# Designing a minibinder against a ribosomal protein acetyltransferase

The surface this binder covers runs from a helix and its neighboring loops across several strands, mixing acidic side chains with aromatic ones. It belongs to [ribosomal protein bS18]-alanine N-acetyltransferase from Oscillospiraceae. All structures and outcomes here reflect how a prediction model sees the interface, and none comes from an experiment.

Target sequence: MSVKIIIEPLAERHLAQAAQLERECFSDPWSLEGLRAELTNPNARFLAAVSGEAMAGYLGLHAVCGEGYIANLAVAPAFRRQGVARALLRAGAEIAEKEKLEFLSLEVRTSNLPARRLYESEGYVHIGARPGFYTNPREDGEIYTKRFGGSL

Starting binder, 87 residues: DEEKRELYSAVIFLMRQLVKDAKDSDFGIEIPEEAVNGDEELTEEQLEQLLEQFERQLKKNGLRESRQNRFRIPMIRRLIKKLEKEQ

The two are predicted to dock like this:
């Protein structure tokens, strides 16, 4: 099976599948309306990963005052272990470089070791934790940050 | 100066988004219209107090935080700290 993944800006045509993916991946999913609002948010840089008509995943990025934050990263179960999350992260890093963002930062559950290893492999560094950041169940959020444009 | 005003405007914009997203619950927290219009800027301390009040109201009302608001709070806090350094 040869699967070609294309990464493109999230648009109205992607929203139904993104909302479905949110329900499949998270216990507290974003709504369709919440996702639609991001299409007109000037800070938002949302990306869709697609194979033909199927959504393989998406990434939500916010850029504010030279700082970047990854709000969402989801990969459909059928597309896991095919490099989709890594491709999305690399596309987000390209945005950060083109816009000269100082860094990209995110939180991840302490227990989510596969995601933590992925971020570390993509140049993110653990810089701290936010106690009790997540609910259902309550869990700390580990902070990972990737810096761009040199060491400051 | 120019960088300080950009930071302040961004903090206000994000806080307005945070309050807007919570509009269906009665928080009783509003950003003063004068601060939004730039007529009377809030201090960094006032911005921190407002953000802390917002966090307390989320907990008090059983709305821990939606995933949508969760990422905005650290962003706002980071920018307020940056604004303090630009004094």
């Amino acid at each position: 099976m040869s699967v070609k993944i294309i990464i493109e800006p999230l648009a109205e045509r992607h929203l139904a599948q993104a909302a479905q993916l949110e329900r499949e991946c998270f216990s507290d999913p974003w709504s369709l309306e919440g996702l639609r609002a991001e299409l007109t948010n000037p800070n938002a840089r949302f990306l869709a990963a697609v194979s033909g008509e199927a959504m393989a995943g998406y990434l939500g990025l916010h850029a504010v005052c030279g700082e970047g934050y990854i709000a969402n990263l989801a990969v459909a179960p059928a597309f896991r272990r095919q490099g989709v999350a890594r491709a999305l992260l690399r596309a987000g890093a390209e945005i950060a470089e083109k816009e000269k963002l100082e860094f990209l930062s995110l939180e991840v559950r302490t227990s989510n070791l596969p995601a933590r290893r992925l971020y570390e492999s993509e140049g993110y560094v653990h810089i701290g934790a936010r106690p009790g950041f997540y609910t259902n169940p309550r869990e700390d959020g580990e902070i990972y940050t990737k810096r761009f444009g040199g060491s400051l | 100066d120019e960088e300080k005003r950009e930071l302040y405007s961004a903090v206000i914009f994000l806080m307005r988004q945070l309050v807007k997203d919570a509009k269906d619950s009665d928080f009783g927290i509003e950003i003063p219209e004068e601060a939004v219009n730039g007529d009377e800027e809030l201090t960094e301390e006032q911005l921190e107090q407002l953000l802390e009040q917002f966090e307390r109201q989320l907990k008090k009302n059983g709305l821990r935080e939606s995933r949508q608001n969760r990422f905005r709070i650290p962003m706002i806090r980071r920018l307020i700290k940056k604004l303090e350094k630009e004094q």

Each round edits the best design so far and is compared with it.

## Round 1: Arg67 to Leu

Binder Arg67, in helix 4, forms a salt bridge with target Glu22, hydrogen-bonds to Asp28, and lies against Phe26 and Trp30. Is binding preserved with leucine here?

Result: No, predicted binding is reduced. Leucine finds no lasting contact, probably lacking the reach and charge for this acidic patch.

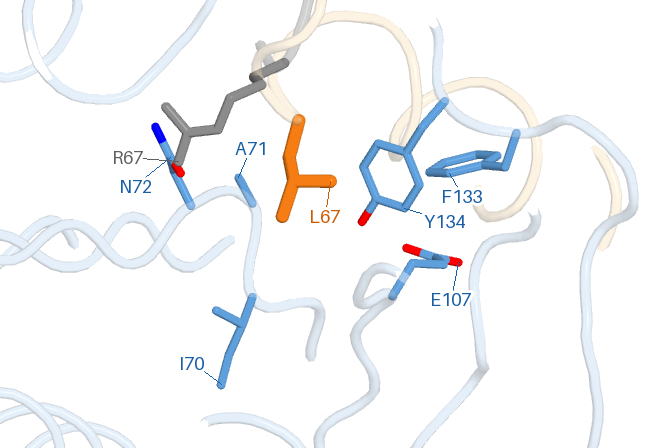
Arg67 to Leu near target Asn72 and Phe133, with the old binder overlaid on the new pose: old side chain gray, new orange, target residues blue. Throughout, dashed lines are the polar contacts of just the one model drawn; the description keeps to bonds found in a majority of the models.

## Round 2: Arg78 to Lys

Binder Arg78, in helix 4, pairs with target Glu67 and touches Phe103. Is lysine a gain-of-affinity substitution?

Result: No, it reduces predicted affinity. Lysine hydrogen-bonds to target Tyr69, close to the positive Arg130, and the pose shifts. Charge alone apparently cannot replace arginine's longer, broader tip.

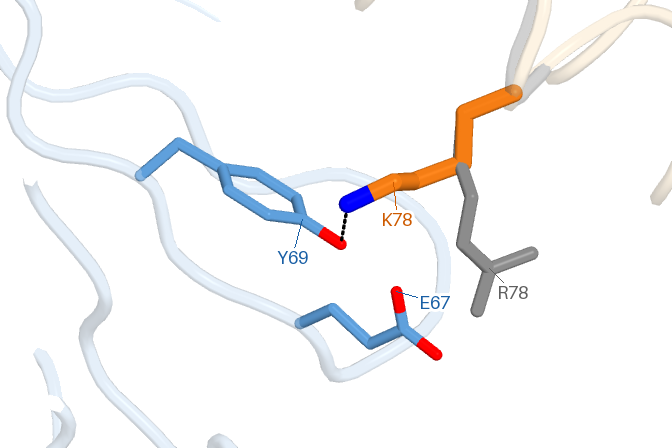
Arg78 to Lys beside target Glu67 and Tyr69, with the old binder overlaid on the new pose.

## Round 3: Gln68 to Leu, Arg72 to Thr, Met75 to Val

In helix 4, binder Gln68 rests on target Trp30, Arg72 pairs with Glu38, and Met75 covers Val64 and Tyr69. Do these edits undermine what the design does well?

Result: Yes, predicted binding falls sharply. The model cannot place the binder reliably, and no single edit can be blamed.

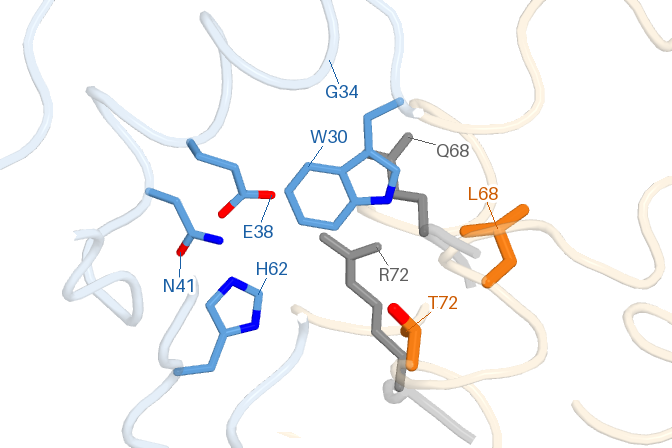
Gln68 to Leu and Arg72 to Thr, with target Trp30, Gly34 and Glu38.

## Round 4: Phe13 to Trp

Binder Phe13, in helix 1, touches target Pro42. Does the tryptophan variant show enhanced affinity?

Result: Yes, predicted affinity is enhanced, and Trp13 is carried forward. It lies across target Ala37, Glu38 and Asn41, while binder Glu6 gains a hydrogen bond to the target's Cys65 backbone. The larger ring may seat helix 1 better, outweighing the loss of binder Arg72's salt bridge.

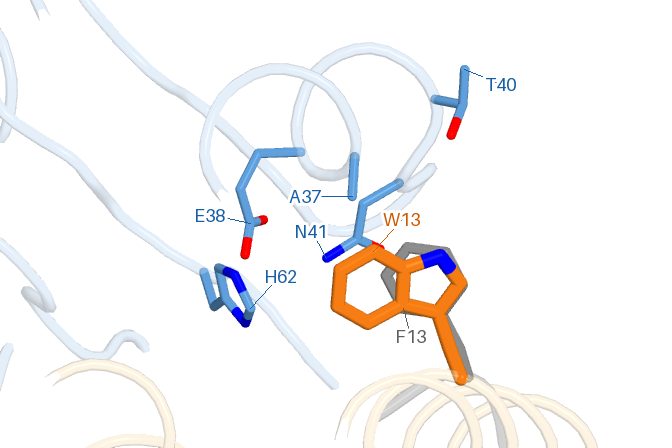
Phe13 to Trp near target Ala37, Glu38 and Asn41, with the old binder overlaid on the new pose.

## Round 5: Pro74 to Arg

Binder Pro74, in helix 4, only grazes target Arg130 and Phe133. Does arginine improve binding, or is it a liability?

Result: It improves predicted binding and is kept. Arg74 forms a salt bridge with target Glu107, which seems to offset lying against the like-charged Arg130. Removing proline may also steady the helix.

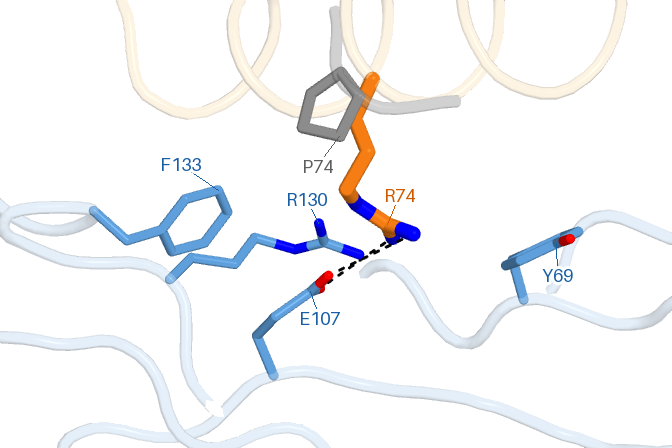
Pro74 to Arg among target Glu107, Arg130 and Phe133.

## Round 6: Glu6 to Gln, Arg67 to Tyr, Arg72 to Gln

Binder Glu6 holds the backbone of target Cys65, Arg67 engages Glu22 and Asp28, and Arg72 now just brushes Gly34 and Ala37. Does binding survive these edits?

Result: No, predicted binding is greatly reduced. Tyr67 reaches target Trp30 and Phe133 but loses the Glu22 salt bridge, Gln6 lets go, and Gln72 hardly meets Glu38. The losses at both helices may add up.

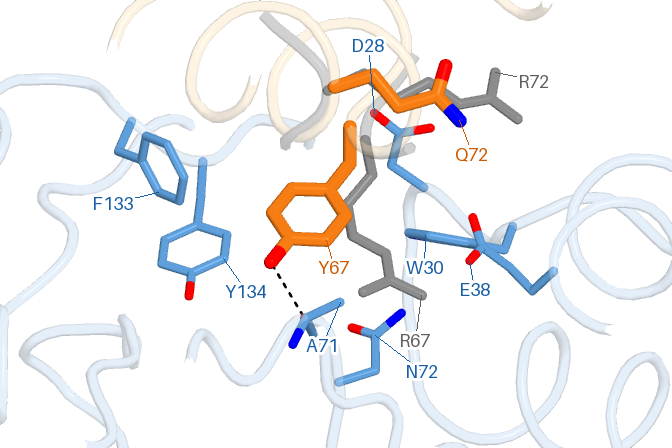
Arg67 to Tyr and Arg72 to Gln, with target Asp28, Trp30, Glu38 and Phe133.

## Round 7: Gln68 to Arg

Binder Gln68 touches target Trp30 and hydrogen-bonds to the Gly34 backbone. Does arginine bring a gain in affinity?

Result: No, predicted affinity drops. Arg68 gains a salt bridge with target Glu38, but binder Glu3 and Glu6 release target Cys65. The longer side chain may disturb how the binder sits.

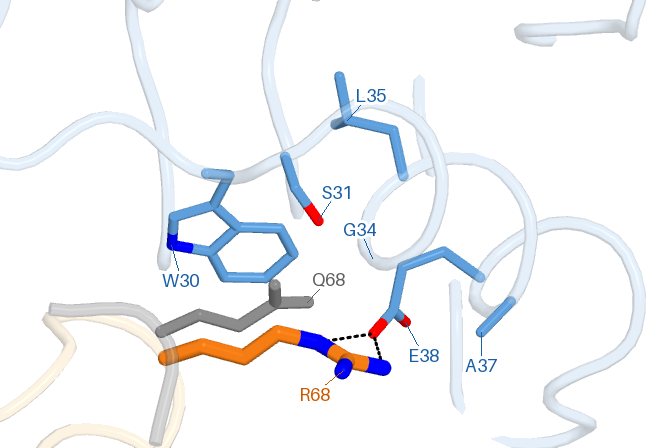
Gln68 to Arg near target Trp30, Gly34 and Glu38.

## Round 8: Gln68 to His

Binder Gln68 again starts against target Trp30 and Gly34. Does histidine undermine this arrangement?

Result: No, it keeps pace in the prediction, and glutamine stays. Histidine touches both residues without the Gly34 hydrogen bond, so that bond appears dispensable.

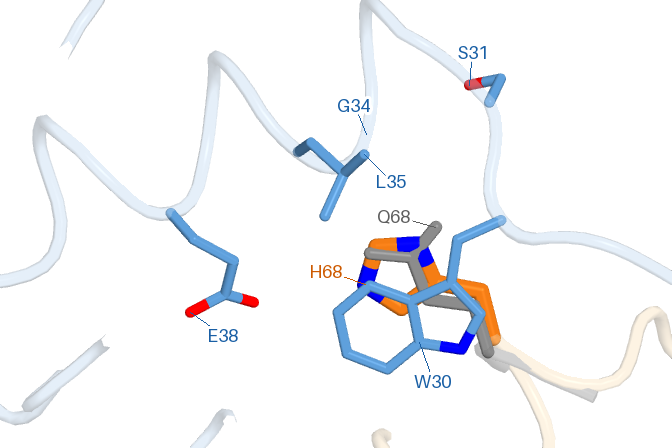
Gln68 to His beside target Trp30 and Gly34.

## Round 9: Arg67 to Phe

Binder Arg67 ties together target Glu22, Phe26 and Asp28. Does phenylalanine enhance affinity over the best design so far?

Result: No, predicted affinity is diminished. The ring meets target Phe133 and Tyr134, and the binder backbone still bonds to Asp28. This packing apparently cannot repay the lost Glu22 salt bridge.

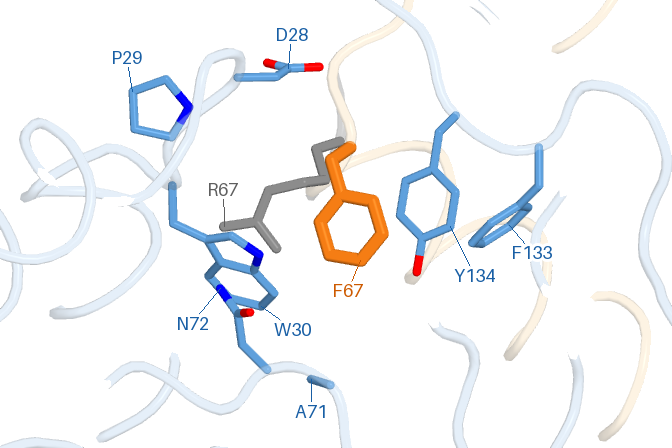
Arg67 to Phe with target Asp28, Phe133 and Tyr134.

## Round 10: Gln68 to Phe

Binder Gln68 spans target Trp30 and Gly34. Is phenylalanine an improvement or a liability?

Result: It is a predicted liability. The ring keeps only the Trp30 contact. Since histidine is tolerated, this spot may prefer a polar side chain of modest size.

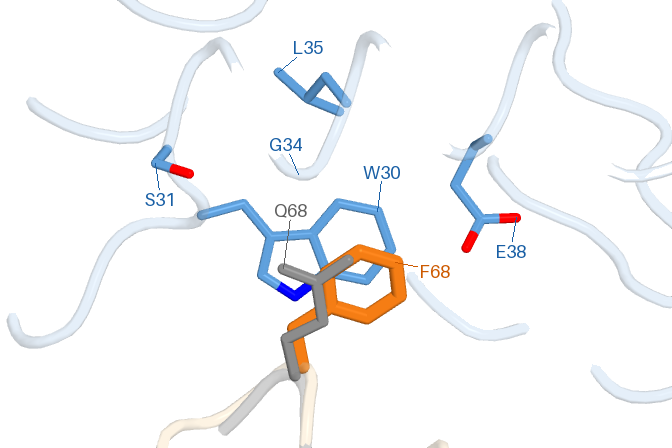
Gln68 to Phe near target Trp30 and Gly34.

## Round 11: Arg67 to Trp

Binder Arg67 makes its polar contacts with target Glu22 and Asp28. Is binding preserved in the tryptophan variant?

Result: No, predicted binding is reduced. Tryptophan settles against target Trp30, Ala71 and Asn72, abandoning both acids. Every uncharged replacement tried loses Glu22, suggesting that this pairing matters more than bulk.

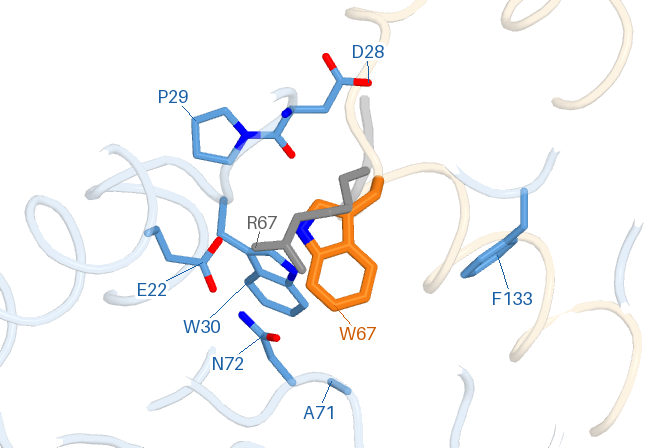
Arg67 to Trp with target Glu22, Asp28, Trp30 and Asn72.

## Round 12: Phe71 to Pro

Binder Phe71, in helix 4, sits on target His62, Tyr69 and Ala71. Does proline raise affinity?

Result: No, it lowers predicted affinity. Proline touches target Trp30, His62 and Ala71 but leaves Tyr69, and binder Glu3 and Glu6 lose target Cys65. It probably fills the space less well and may strain the helix.

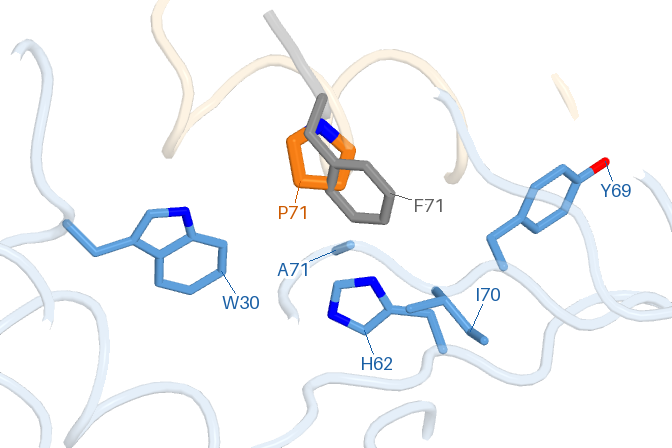
Phe71 to Pro among target Trp30, His62, Tyr69 and Ala71.

## Round 13: Gln68 to Arg, Arg74 to Tyr, Arg78 to His

Binder Gln68 touches target Trp30 and Gly34, while Arg74 and Arg78 pair with Glu107 and Glu67 respectively. Do these edits undermine the interface?

Result: Yes, predicted binding weakens. Tyr74 hydrogen-bonds to target Arg130 and His78 to Glu67 and Tyr69, while Arg68 keeps only Trp30. The lost salt bridges may matter, but Arg68 is already unfavorable alone.

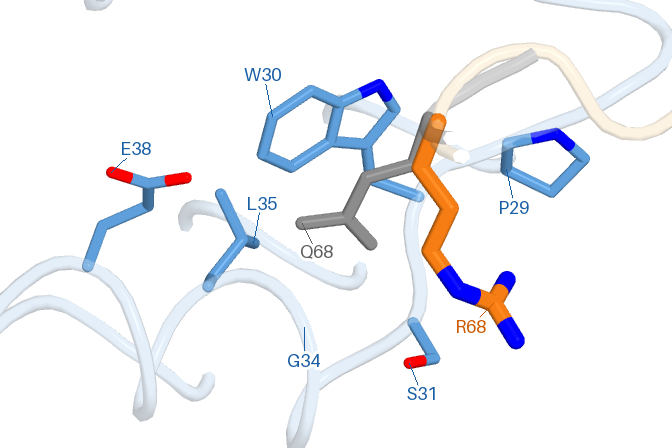
Gln68 to Arg, one of this round's edits, near target Trp30 and Gly34.

## Round 14: Arg64 to Leu, Ser66 to Lys, Phe71 to Tyr

In the binder's loop, Arg64 skims target Thr135 and Ser66 skims Asp28. Binder Phe71 rests on target His62, Tyr69 and Ala71. Does this variant show enhanced affinity?

Result: Yes, predicted affinity is enhanced, and all three edits are kept. Tyr71 hydrogen-bonds to target His62 and reaches Trp30, while Leu64 and Lys66 contribute little or no contact. Binder Arg67, Gln68 and Arg72 gain hydrogen bonds to target Asn72, Ser31 and Gly34 respectively. The tyrosine hydroxyl is a plausible cause, though it is not tested alone.

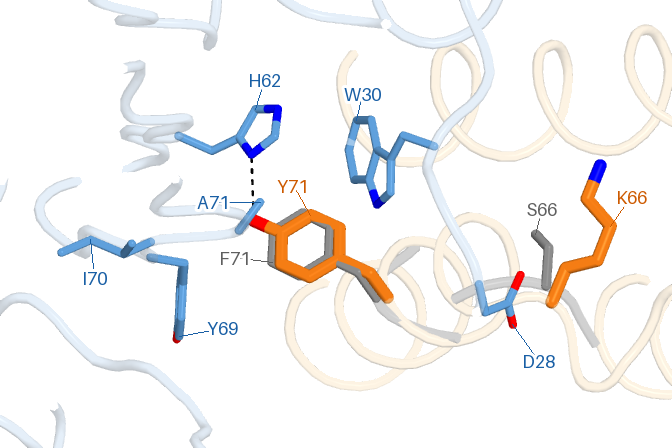
Phe71 to Tyr and Ser66 to Lys, with target Asp28, Trp30 and His62.

## Round 15: Lys82 to Arg

Binder Lys82, in helix 4, forms a salt bridge with target Glu67. Does arginine help or hinder?

Result: Neither; it is predicted to be neutral, and lysine stays. Arginine keeps the bridge and adds a hydrogen bond to the target's Cys65 backbone. Either positive side chain seems sufficient.

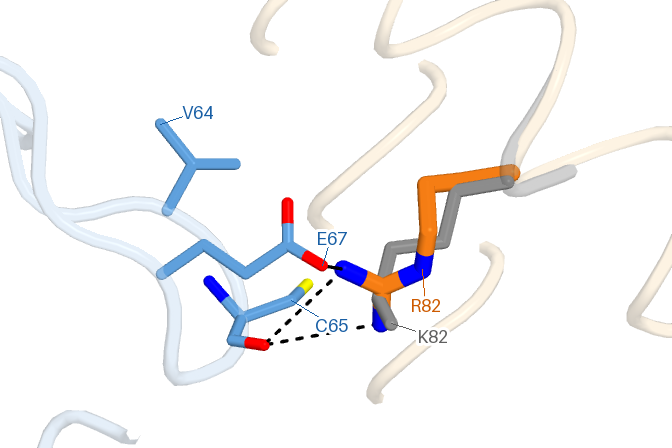
Lys82 to Arg beside target Cys65 and Glu67.

## Round 16: Glu2 to Ala, Glu6 to Lys, Arg72 to Leu

Binder Glu2 has no stable partner, Glu6 bonds to target Cys65, and Arg72 now engages Gly34 and Glu38. Is binding preserved after these edits?

Result: No, predicted binding is far weaker. Lys6 scarcely reaches target Cys65, and neither Ala2 nor Leu72 holds a contact. Losing polar links on both helices is a likely cause, though their shares cannot be separated.

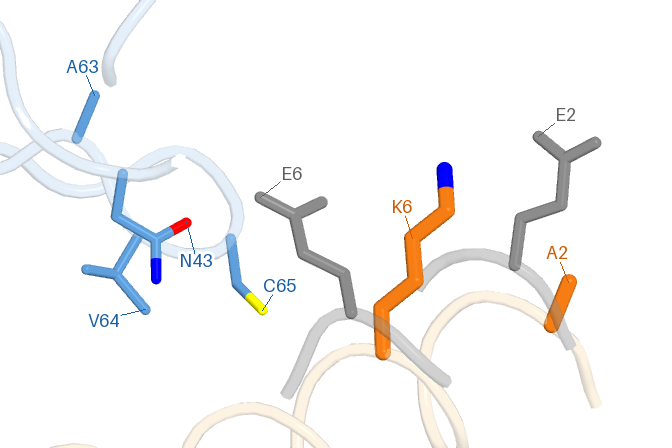
Glu6 to Lys and Glu2 to Ala, with target Val64 and Cys65.

## Round 17: Glu3 to Lys, Asp21 to Ala, Gln68 to Arg

In helix 1, binder Glu3 touches target Cys65 and Asp21 has no regular partner. Binder Gln68 rests on target Trp30 and bonds to the Ser31 backbone. Do these edits bring a gain in affinity?

Result: No, they reduce predicted affinity. Lys3 loses target Cys65, and Ala21 stays unengaged. Arg68 touches target Trp30 and Gly34, but the bonds from binder positions 68 and 72 to the target backbone disappear. This fits Arg68's earlier showing, though the other edits may contribute.

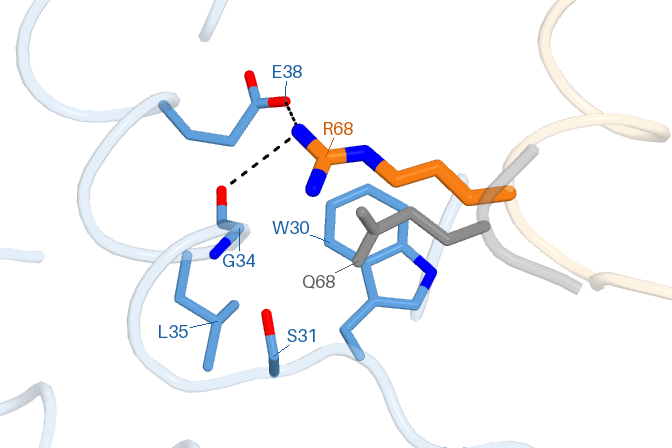
Gln68 to Arg, one of this round's edits, with target Trp30, Ser31 and Gly34.

## The final design

The best design overall comes from round 14 and carries Trp13, Leu64, Lys66, Tyr71 and Arg74. It is predicted to bind far better than the start, with a confidently modelled interface.

Final sequence: DEEKRELYSAVIWLMRQLVKDAKDSDFGIEIPEEAVNGDEELTEEQLEQLLEQFERQLKKNGLLEKRQNRYRIRMIRRLIKKLEKEQ

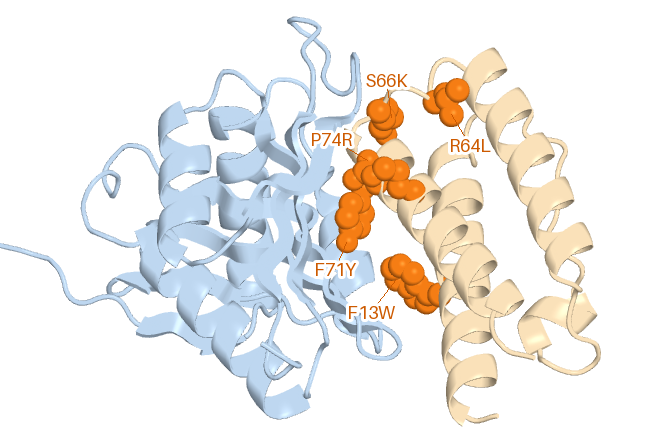
The final complex, with the target pale blue, the binder pale orange, and side chains that differ from the start as orange spheres.

## What this target wants from a binder

The predictions favor a positively charged helix 4 facing the target's acids. Binder Arg67 serves target Glu22 and Asp28, Arg74 and Arg78 meet Glu107, and lysine or arginine at 82 pairs with Glu67. Binder Arg72 meets target Glu38, although its importance is never tested alone.

Between these charges, the predictions favor an aromatic ring at binder position 71, tyrosine in the best design, against target Trp30 and His62. Position 68 suits glutamine or histidine. Helix 1 supplies further grip, with Trp13 on target Ala37 and Asn41, and Glu3, Glu6 and Leu7 around Cys65.

They disfavor hydrophobic or aromatic replacements at binder position 67, arginine or phenylalanine at 68, proline at 71 and lysine at 78. Combined edits that remove both Glu6 and Arg72 also fare badly. A new contact is no guarantee of better predicted binding, so check what the rest of the binder gives up to make it.